# Fitting an antibody to a Streptomyces cupin

A lone lysine stands among the acidic side chains and small hydrophobic patches of this site on a Streptomyces cupin. The binder is an antibody Fv, with chains VH and VL.

Target sequence: MDAKPVNLTEALASFDDVYSPRIVARMNDYDVRIAHTAGEHVWHVHEDTDEFFLVLDGRFDVALRAADGTESTVELHKGDTFVVPKGVEHKPSSPGGSILMFEPSGTKSTGDRHDGDIPDHVDSTTGHALS

Starting Fv: VH: EVQLVQSGAEVKKPGESLKISCKGSGYSSSGLRLGWVRQMPGKGLEWMGIIIIAVNVKRYSPSFQGQVTISADKSITTAYLQWSSLKASDTAMYYCARSAGGLLYYYSHWGQGTLVTVSS VL: DIVMTQTPLSSPVTLGQPASISCRSSQSLLDGLGITDLYWLQQRPGQPPRLLIYEASNRLSGVPDRFSGSGAGTDFTLKISRVEAEDVGVYYCMQGVEEPPTFGGGTKVEIK

A model of the two together, with the target as the first chain:
């Protein structure tokens, strides 16, 4: 068994890209991913999968869109966890921070569909290996 | 090796404007997080604020809100600290520092400093 | 704002002898993940600050093992087991649990 522990402080320090998830572990058919957060993500949805967040540093806000179109925001602070259920449209934003995500391998960071243009600082990806 | 390179020393008079810079040398990512820290002559360190270059997200210490402007040019991986009207009390060394990844205040790399002297 | 209080203001030390620097915070530095967001910085004469210790006790790569940090809650200590000439400078504690991050007033280590 050649698996070694991954220290999240060291892993987060190894890259600066915003909204560009790195895969730090795989468990069953799921990825454990980390990302830096800052500024606005894009409204998107994962039709068939839930998305788990844990805030590792700073603040992470998740705007949610109800079926009737009303919007609300969940504010997450360091140490908070939250699950966006499948089929729920959401838009992350942050004044600066980092998160851990747990979601099925192959899940695209910009969802199955998204509203409008993807911002330049948002990486549309199924996850990167730690470099 | 990656470095933070700051603009040279400045000698100014009260009322003049000034813009000093901090360039991330060897960095390829616009996601760089740069804090600004003031050190008045013979004094300790004071956090002024932070900018995340890629998204122009900036936060200020309440003590410096409205006193300075933090900005960036992401095309050249450079942050700026700017005064519209300098005061003698702005005489200080100004450092920029790189925050390590997701730990906003883990300042792992520091620029060499820019000495600003404001005298009548 | 969290007030950071350092003692002593000045620590003259004979070469090869230990130095001990205290930092006290006005409130707990324990964050929501159970991590203590306390940092130690060194500023040698004429140089920028240099990060030595993060999370109260973790040395950065390249920092000599004669530097050690300890403490929890509101009371923290930086120790230099055997002071060398290159250790002359001012040492600052800094908290990163609440914005704005705040620094202690500094402790000058000097050779007597």
């Amino acid at each position: 068994m050649d698996a070694k522990p991954v220290n999240l402080t060291e892993a987060l320090a190894s890259f600066d890209d915003v909204y560009s998830p790195r895969i730090v572990a795989r468990m069953n058919d799921y990825d454990v991913r980390i990302a830096h957060t800052a500024g606005e993500h894009v409204w998107h949805v994962h039709e068939d999968t839930d998305e788990f967040f844990l805030v590792l540093d700073g603040r992470f806000d998740v705007a949610l869109r109800a079926a009737d179109g009303t919007e609300s925001t969940v504010e997450l602070h360091k140490g908070d966890t939250f699950v966006v259920p499948k089929g729920v449209e959401h838009k992350p934003s942050s004044p600066g921070g980092s998160i851990l995500m747990f979601e099925p391998s192959g899940t695209k960071s910009t969802g199955d569909r998204h509203d409008g243009d993807i911002p330049d600082h948002v990486d549309s990806t199924t996850g990167h290996a730690l470099s | 090796e990656v470095q933070l390179v700051q603009s040279g020393a400045e000698v100014k008079k009260p009322g003049e404007s000034l813009k000093i810079s901090c360039k991330g040398s060897g960095y390829s990512s616009s996601g760089l997080r740069l804090g600004w820290v003031r050190q008045m002559p013979g004094k300790g360190l004071e956090w002024m604020g932070i900018i995340i270059i890629a998204v122009n997200v900036k936060r200020y210490s309440p003590s410096f809100q409205g006193q300075v402007t933090i900005s960036a040019d992401k095309s050249i991986t450079t942050a700026y600290l700017q005064w519209s009207s300098l005061k003698a009390s702005d005489t200080a060394m100004y450092y920029c520092a790189r925050s390590a990844g997701g730990l906003l205040y883990y300042y792992s790399h520091w620029g060499q400093g820019t000495l600003v002297t404001v005298s009548s | 704002d969290i007030v950071m209080t350092q003692t002593p203001l000045s620590s003259p030390v004979t070469l090869g002898q230990p130095a001990s620097i205290s930092c006290r915070s006005s409130q707990s530095l324990l964050d929501g993940l159970g991590i203590t967001d306390l940092y130690w910085l060194q500023q040698r004469p004429g140089q920028p600050p240099r990060l030595l210790i993060y999370e109260a006790s973790n040395r950065l790569s390249g920092v000599p093992d004669r530097f050690s940090g300890s403490g929890a809650g509101t009371d923290f200590t930086l120790k230099i087991s055997r002071v060398e000439a290159e250790d002359v400078g001012v040492y600052y504690c800094m908290q990163g649990v609440e914005e704005p991050p705040t620094f202690g007033g500094g402790t000058k280590v000097e050779i007597k």

All structures and binding effects here are computed predictions, so experiments might show something different. Numbering runs sequentially along each chain, without an antibody scheme. Binder residues carry VH or VL, and untagged residues are the target's. Each mutant is built on, and compared with, the best so far: the working design.

## The Lys78 patch and the Asp16 loop

Problem: How would VH I52T with VL D31P change the interaction?

Solution: The model says they would weaken it. VH Thr52 rests on Ala38 as isoleucine does. VL Pro31 still touches Lys78 but gives up aspartate's salt bridge, and VL Asp37 now lies near the like-charged Asp57. Poorer charge pairing is a plausible cause.

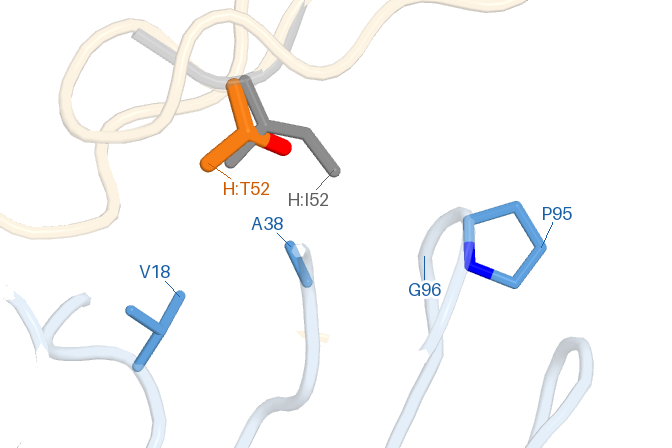
VH I52T near Val18, Ala38 and Pro95, with the old side chain gray, the new one orange and target residues blue. Here and below, any dashes link polar atoms that lie close in one sampled model; the text follows the consensus of the predictions, so the two can differ.

Problem: Should VH S30N, L32G and R33W be avoided?

Solution: No, they boost predicted binding and enter the working design. VH Arg33 lies against His36, whereas tryptophan spreads across Asp16, Val18, His36, Ala38 and Gly96 and hydrogen bonds to the Asp16 backbone. VH Asn30 replaces a serine with no steady partner and bonds to the Val18 and Asp120 backbones. VH position 32 only grazes Asp16 either way.

Elsewhere, VH Ser28 gains a bond to Asp17 and packing extends along the target's helix, though VH Leu104 loses its bond to Asp57. A broad ring and new backbone bonds probably suit this surface, but the swaps share the credit.

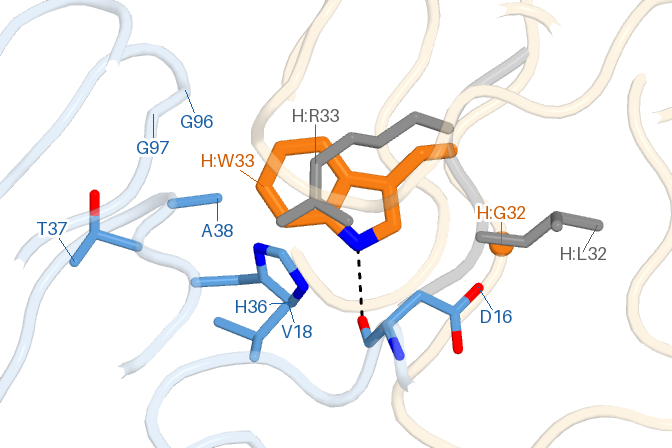
VH R33W and L32G with Asp16, Val18, His36, Ala38 and Gly96.

## Around Pro95 and Gly96

Problem: What is the verdict on VH R59N with VL E55P?

Solution: Detrimental, by prediction. VH Asn59 preserves arginine's hydrogen bond to the Pro95 backbone, but VL Pro55 loses glutamate's bond and packing with Thr9. Other hydrogen bonds reshuffle, with several lost around Asp16 to Val18. Proline has no polar side chain to offer Thr9, which may contribute.

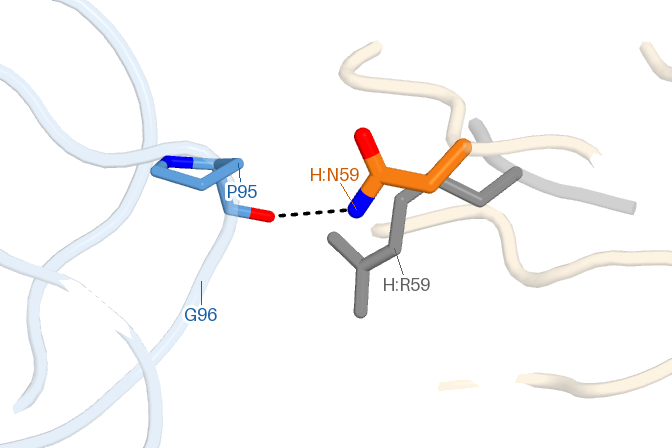
VH R59N beside Pro95 and Gly96.

Problem: Would a mutant with VH A100S, VH L104W and VL L33G be preferred over the working design?

Solution: No, the working design is expected to bind far better. There, VH Ala100 meets Ala13, VH Leu104 meets Gly96, and VL Leu33 covers Leu56, Lys78 and Gly79. The mutant cannot be placed reliably on the target, so crowding by tryptophan and a gap left by glycine are only guesses.

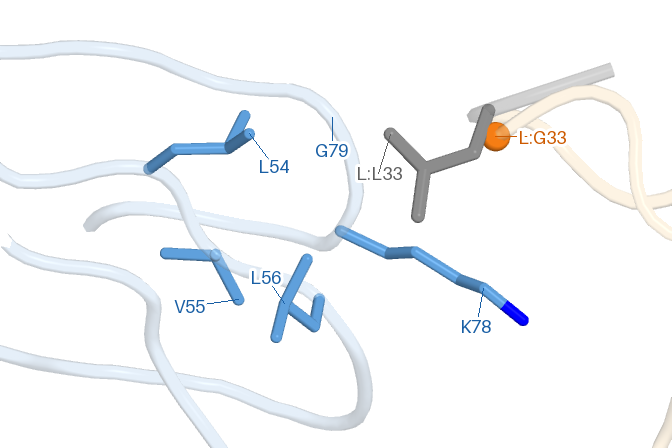
VL L33G with Leu56, Lys78 and Gly79.

Problem: Is binding gained or reduced with VH V57I and VL G32A?

Solution: Gained, in the model, and both swaps carry forward. VH Ile57 sits on Pro95 like the valine, while VL Ala32 skims Lys78 and Gly79 like the glycine. VH Leu104 comes off Gly96. Slightly larger nonpolar side chains may fit more snugly, but the contacts do not explain the gain.

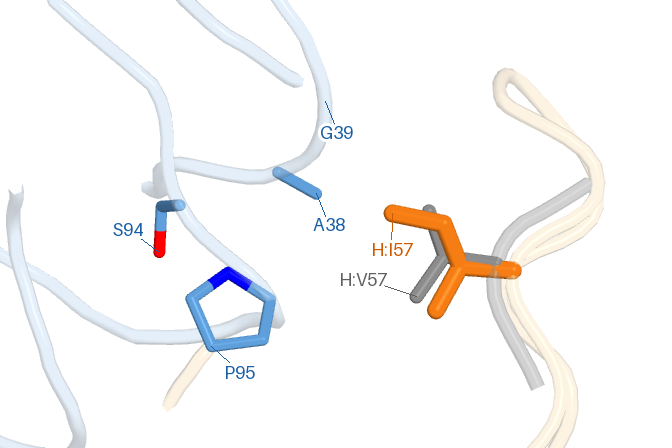
VH V57I near Ala38, Gly39, Ser94 and Pro95.

## CDR-H3 against His36 and the helix

Problem: What would VH G31E and G101A do to the interaction?

Solution: They are predicted to weaken it greatly. VH Ala101 turns glycine's glancing contact into packing on Asp16 and His36, plus a backbone bond to His36. However, VH Trp33 loses its His36 packing and Asp16 bond, and VH Ser28 releases Asp17. VH Glu31 only brushes Asp16, where glycine brushes Asp17 too. The new methyl may displace the tryptophan, or the acidic loop may repel glutamate.

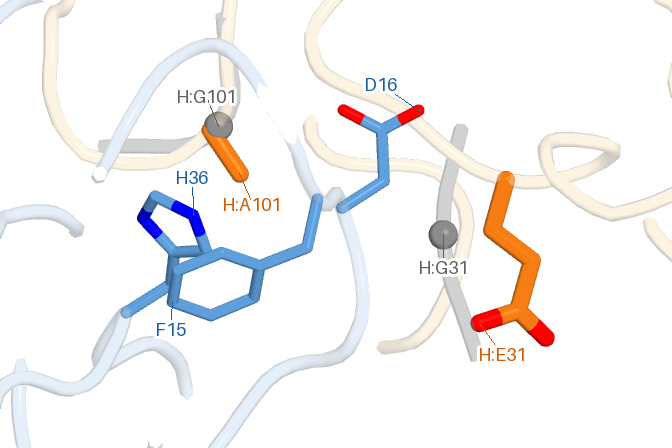
VH G101A and G31E with Phe15, Asp16 and His36.

Problem: Should VH S28T with VH L103F be avoided?

Solution: Yes, computed binding drops sharply. VH Thr28 keeps serine's bond to Asp17. VH Phe103 keeps leucine's contacts with Thr9, Leu12 and Asp57, even adding a backbone bond to Asp57. These contacts leave the drop unexplained, although both side chains are bulkier.

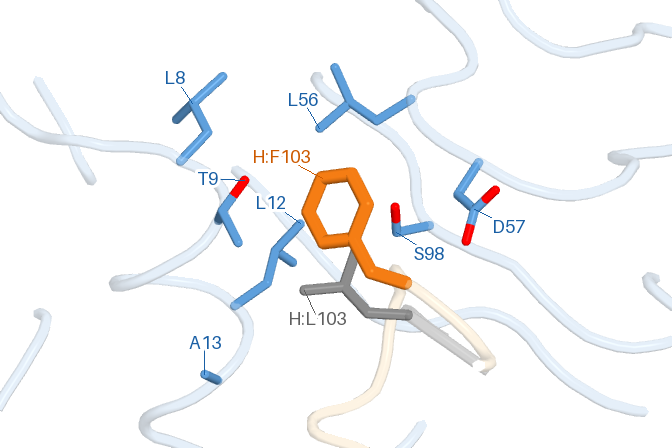
VH L103F among Thr9, Leu12, Ala13 and Asp57.

Problem: What is the verdict on VH A100T, VL D31P and VL D37E?

Solution: Strongly detrimental, in the model. VH Thr100 stays on Ala13, but VL Pro31 abandons Lys78, salt bridge included, and VL Leu33 slips off it too. VL Glu37 retains aspartate's salt bridge while coming close to Asp57. A looser hold on the lysine and repulsion between acids are likely contributors.

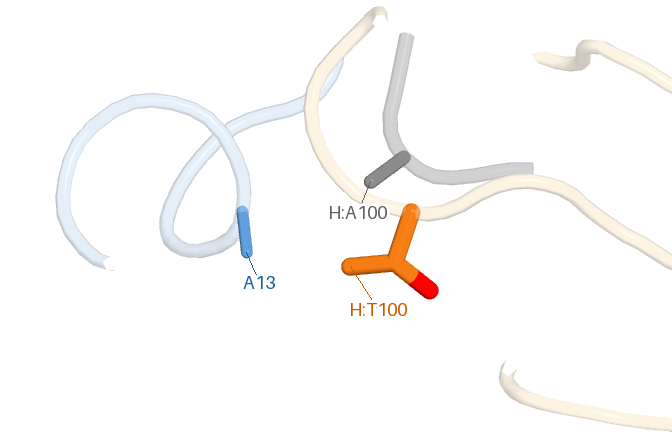
VH A100T beside Ala13.

## The acidic loops and the residues behind the interface

Problem: Would VH N30E with VL D37I be preferred for engaging the target?

Solution: No, predicted binding is better for the working design. VH Glu30 loses asparagine's bonds to Val18 and Asp120 and hovers near acidic side chains. VL Ile37 cannot form aspartate's salt bridge and hardly reaches Lys78. Either loss could account for the result.

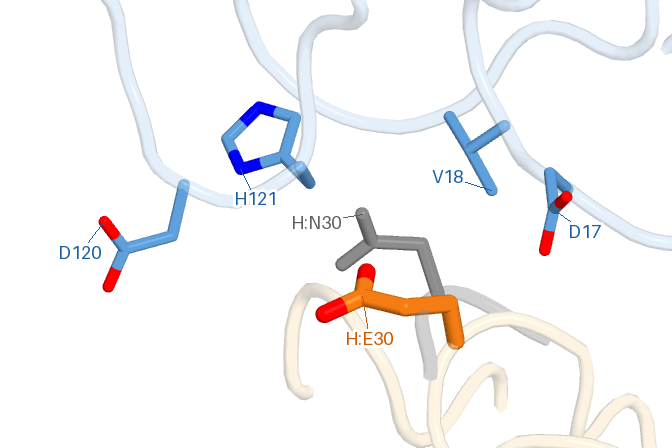
VH N30E with Asp17, Val18, Asp120 and His121.

Problem: Is binding gained or reduced with VH S99A and VL A56L?

Solution: The prediction is a gain, so both join the working design. Neither position holds a steady target contact before or after. An effect on loop shape is possible, but the contacts offer no explanation.

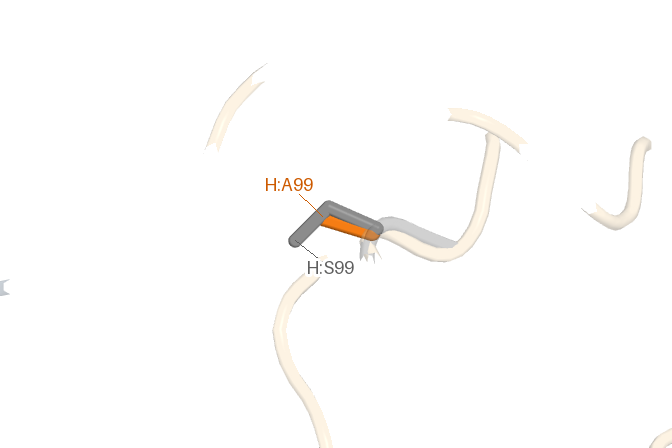
VH S99A, with no target residue close enough to draw.

Problem: How would VH N30T, G32K and G101S change the interaction?

Solution: Modelled binding would be much weaker. VH Lys32 trades the backbone bond that glycine now makes to Asp16 for a salt bridge. VH Thr30 loses the Val18 and Asp120 bonds, and VH Ser101, like glycine, makes only faint contact. Despite some new contacts elsewhere, VH Ser28 lets go of Asp17, VH Gly102 of His36 and VH Leu103 of Thr9. Replacing the glycines may distort both loops.

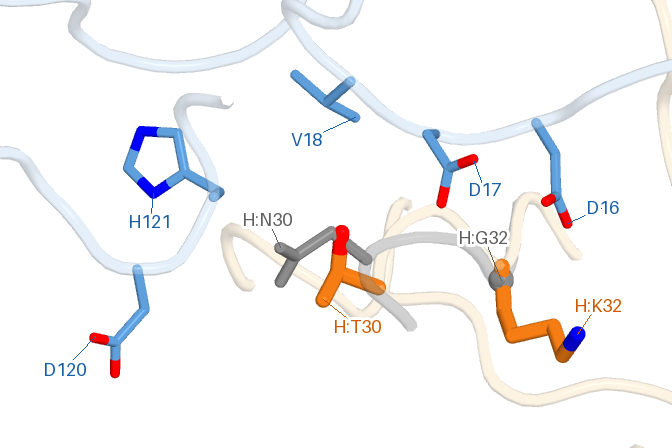
VH N30T and G32K with Asp16, Asp17, Val18 and Asp120.

## From Lys78 across to Ala13

Problem: Should VL D31Q and L33Y be avoided?

Solution: Yes, predicted binding falls. VL Gln31 touches Lys78 without aspartate's salt bridge. VL Tyr33 keeps Gly79 but loses leucine's packing on Leu56 and Lys78, and VL Asp37 ends up near Asp57. Both charge and shape seem less well matched.

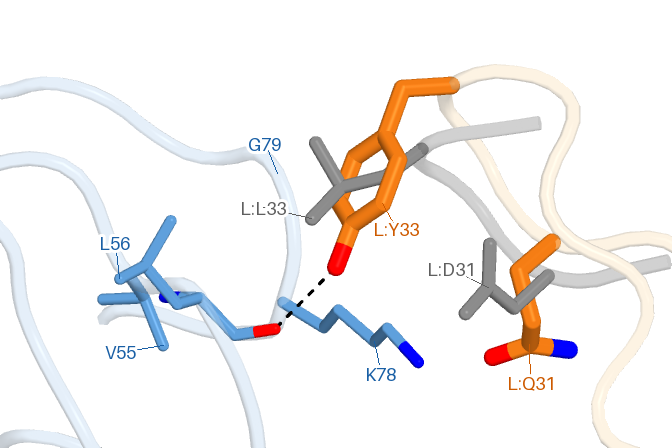
VL L33Y and D31Q with Leu56, Lys78 and Gly79.

Problem: What is the verdict on VH I52V, VH G101Q and VL D31I?

Solution: Highly detrimental, as computed. In the working design, VH Ile52 rests on Ala38, VH Gly101 skirts Asp16 and His36, and VL Asp31 pairs with Lys78. No trustworthy bound arrangement emerges for the mutant. Isoleucine cannot supply the charge and glutamine may lack room, but the cause is uncertain.

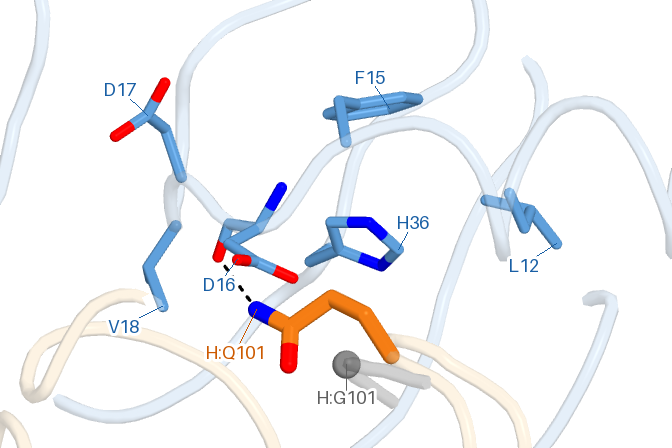
VH G101Q near Leu12, Phe15, Asp16 and His36.

Problem: Would VH G102N with VL Y54M be preferred over the working design?

Solution: No, the working design is predicted to bind better. VH Asn102 loses glycine's backbone bond to His36 and merely brushes Asp57 and Lys78. In the framework, VL Met54 stays on Thr9 but, lacking tyrosine's hydroxyl, makes no bond to Glu10. Bonds to Asp16 and Asp120 also disappear, as does VH Leu103's contact with Thr9, suggesting a wider shift.

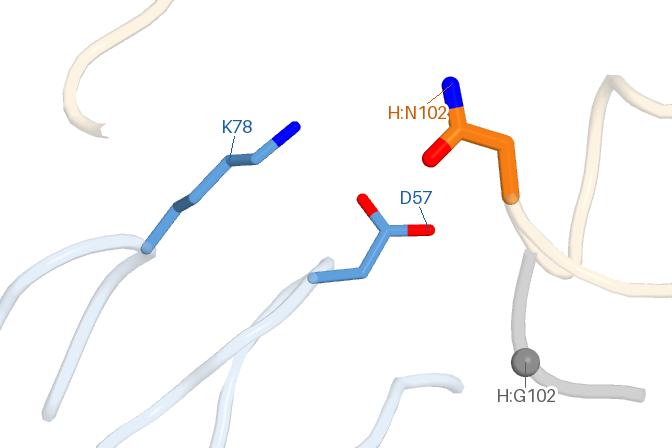
VH G102N near Asp57 and Lys78, with the old binder laid onto the new pose.

Problem: Is binding gained or reduced with VH A54V and A100H?

Solution: Reduced, by prediction. VH Val54 firms up alanine's light touch on Val18, and VH His100 stays on Ala13 while adding a bond to its backbone. But VH Asn30 loses Asp120, VH Trp33 loses its Asp16 packing, and VH Leu103 trades Asp57 for Ala13. The added bulk may push neighbors out of place.

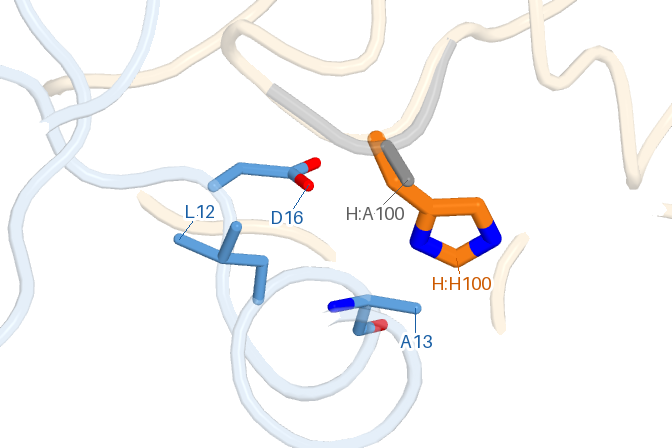
VH A100H with Leu12, Ala13 and Asp16.

## The whole interface

The best design carries VH S30N, L32G, R33W, V57I and S99A, plus VL G32A and A56L. It is predicted to bind far better than the start, with a confidently modelled interface.

Final Fv: VH: EVQLVQSGAEVKKPGESLKISCKGSGYSSNGGWLGWVRQMPGKGLEWMGIIIIAVNIKRYSPSFQGQVTISADKSITTAYLQWSSLKASDTAMYYCARAAGGLLYYYSHWGQGTLVTVSS VL: DIVMTQTPLSSPVTLGQPASISCRSSQSLLDALGITDLYWLQQRPGQPPRLLIYELSNRLSGVPDRFSGSGAGTDFTLKISRVEAEDVGVYYCMQGVEEPPTFGGGTKVEIK

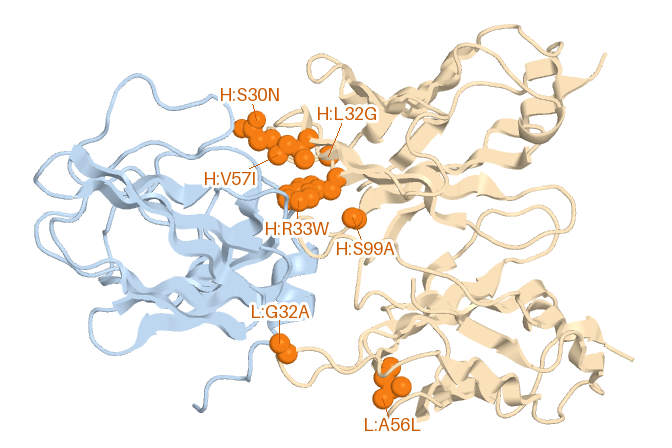
The final complex, with the target pale blue, the binder pale orange and side chains that differ from the start as orange spheres.

Around Lys78, the predictions favor short acids at VL 31 and 37, with leucine at VL 33. Along the Asp16 loop, they favor hydrogen bonding from VH Ser28, Asn30 and Gly32, and the broad ring of VH Trp33 reaching across to His36. Aliphatic side chains at VH 52, 55 and 57 suit the region of Ala38 and Pro95.

In CDR-H3, the favored pattern is compact VH Ala100, Gly101 and Gly102, with VH Leu103 and Tyr106 against the helix. VL Tyr54 and Glu55 add hydrogen bonds to that helix.

Because the swaps come in groups, advice on any single position is an inference. Still, the predictions argue against removing the acids that face Lys78, bringing negative charge close to Asp57, or enlarging VH positions 100 to 103, even when a larger side chain makes a new contact.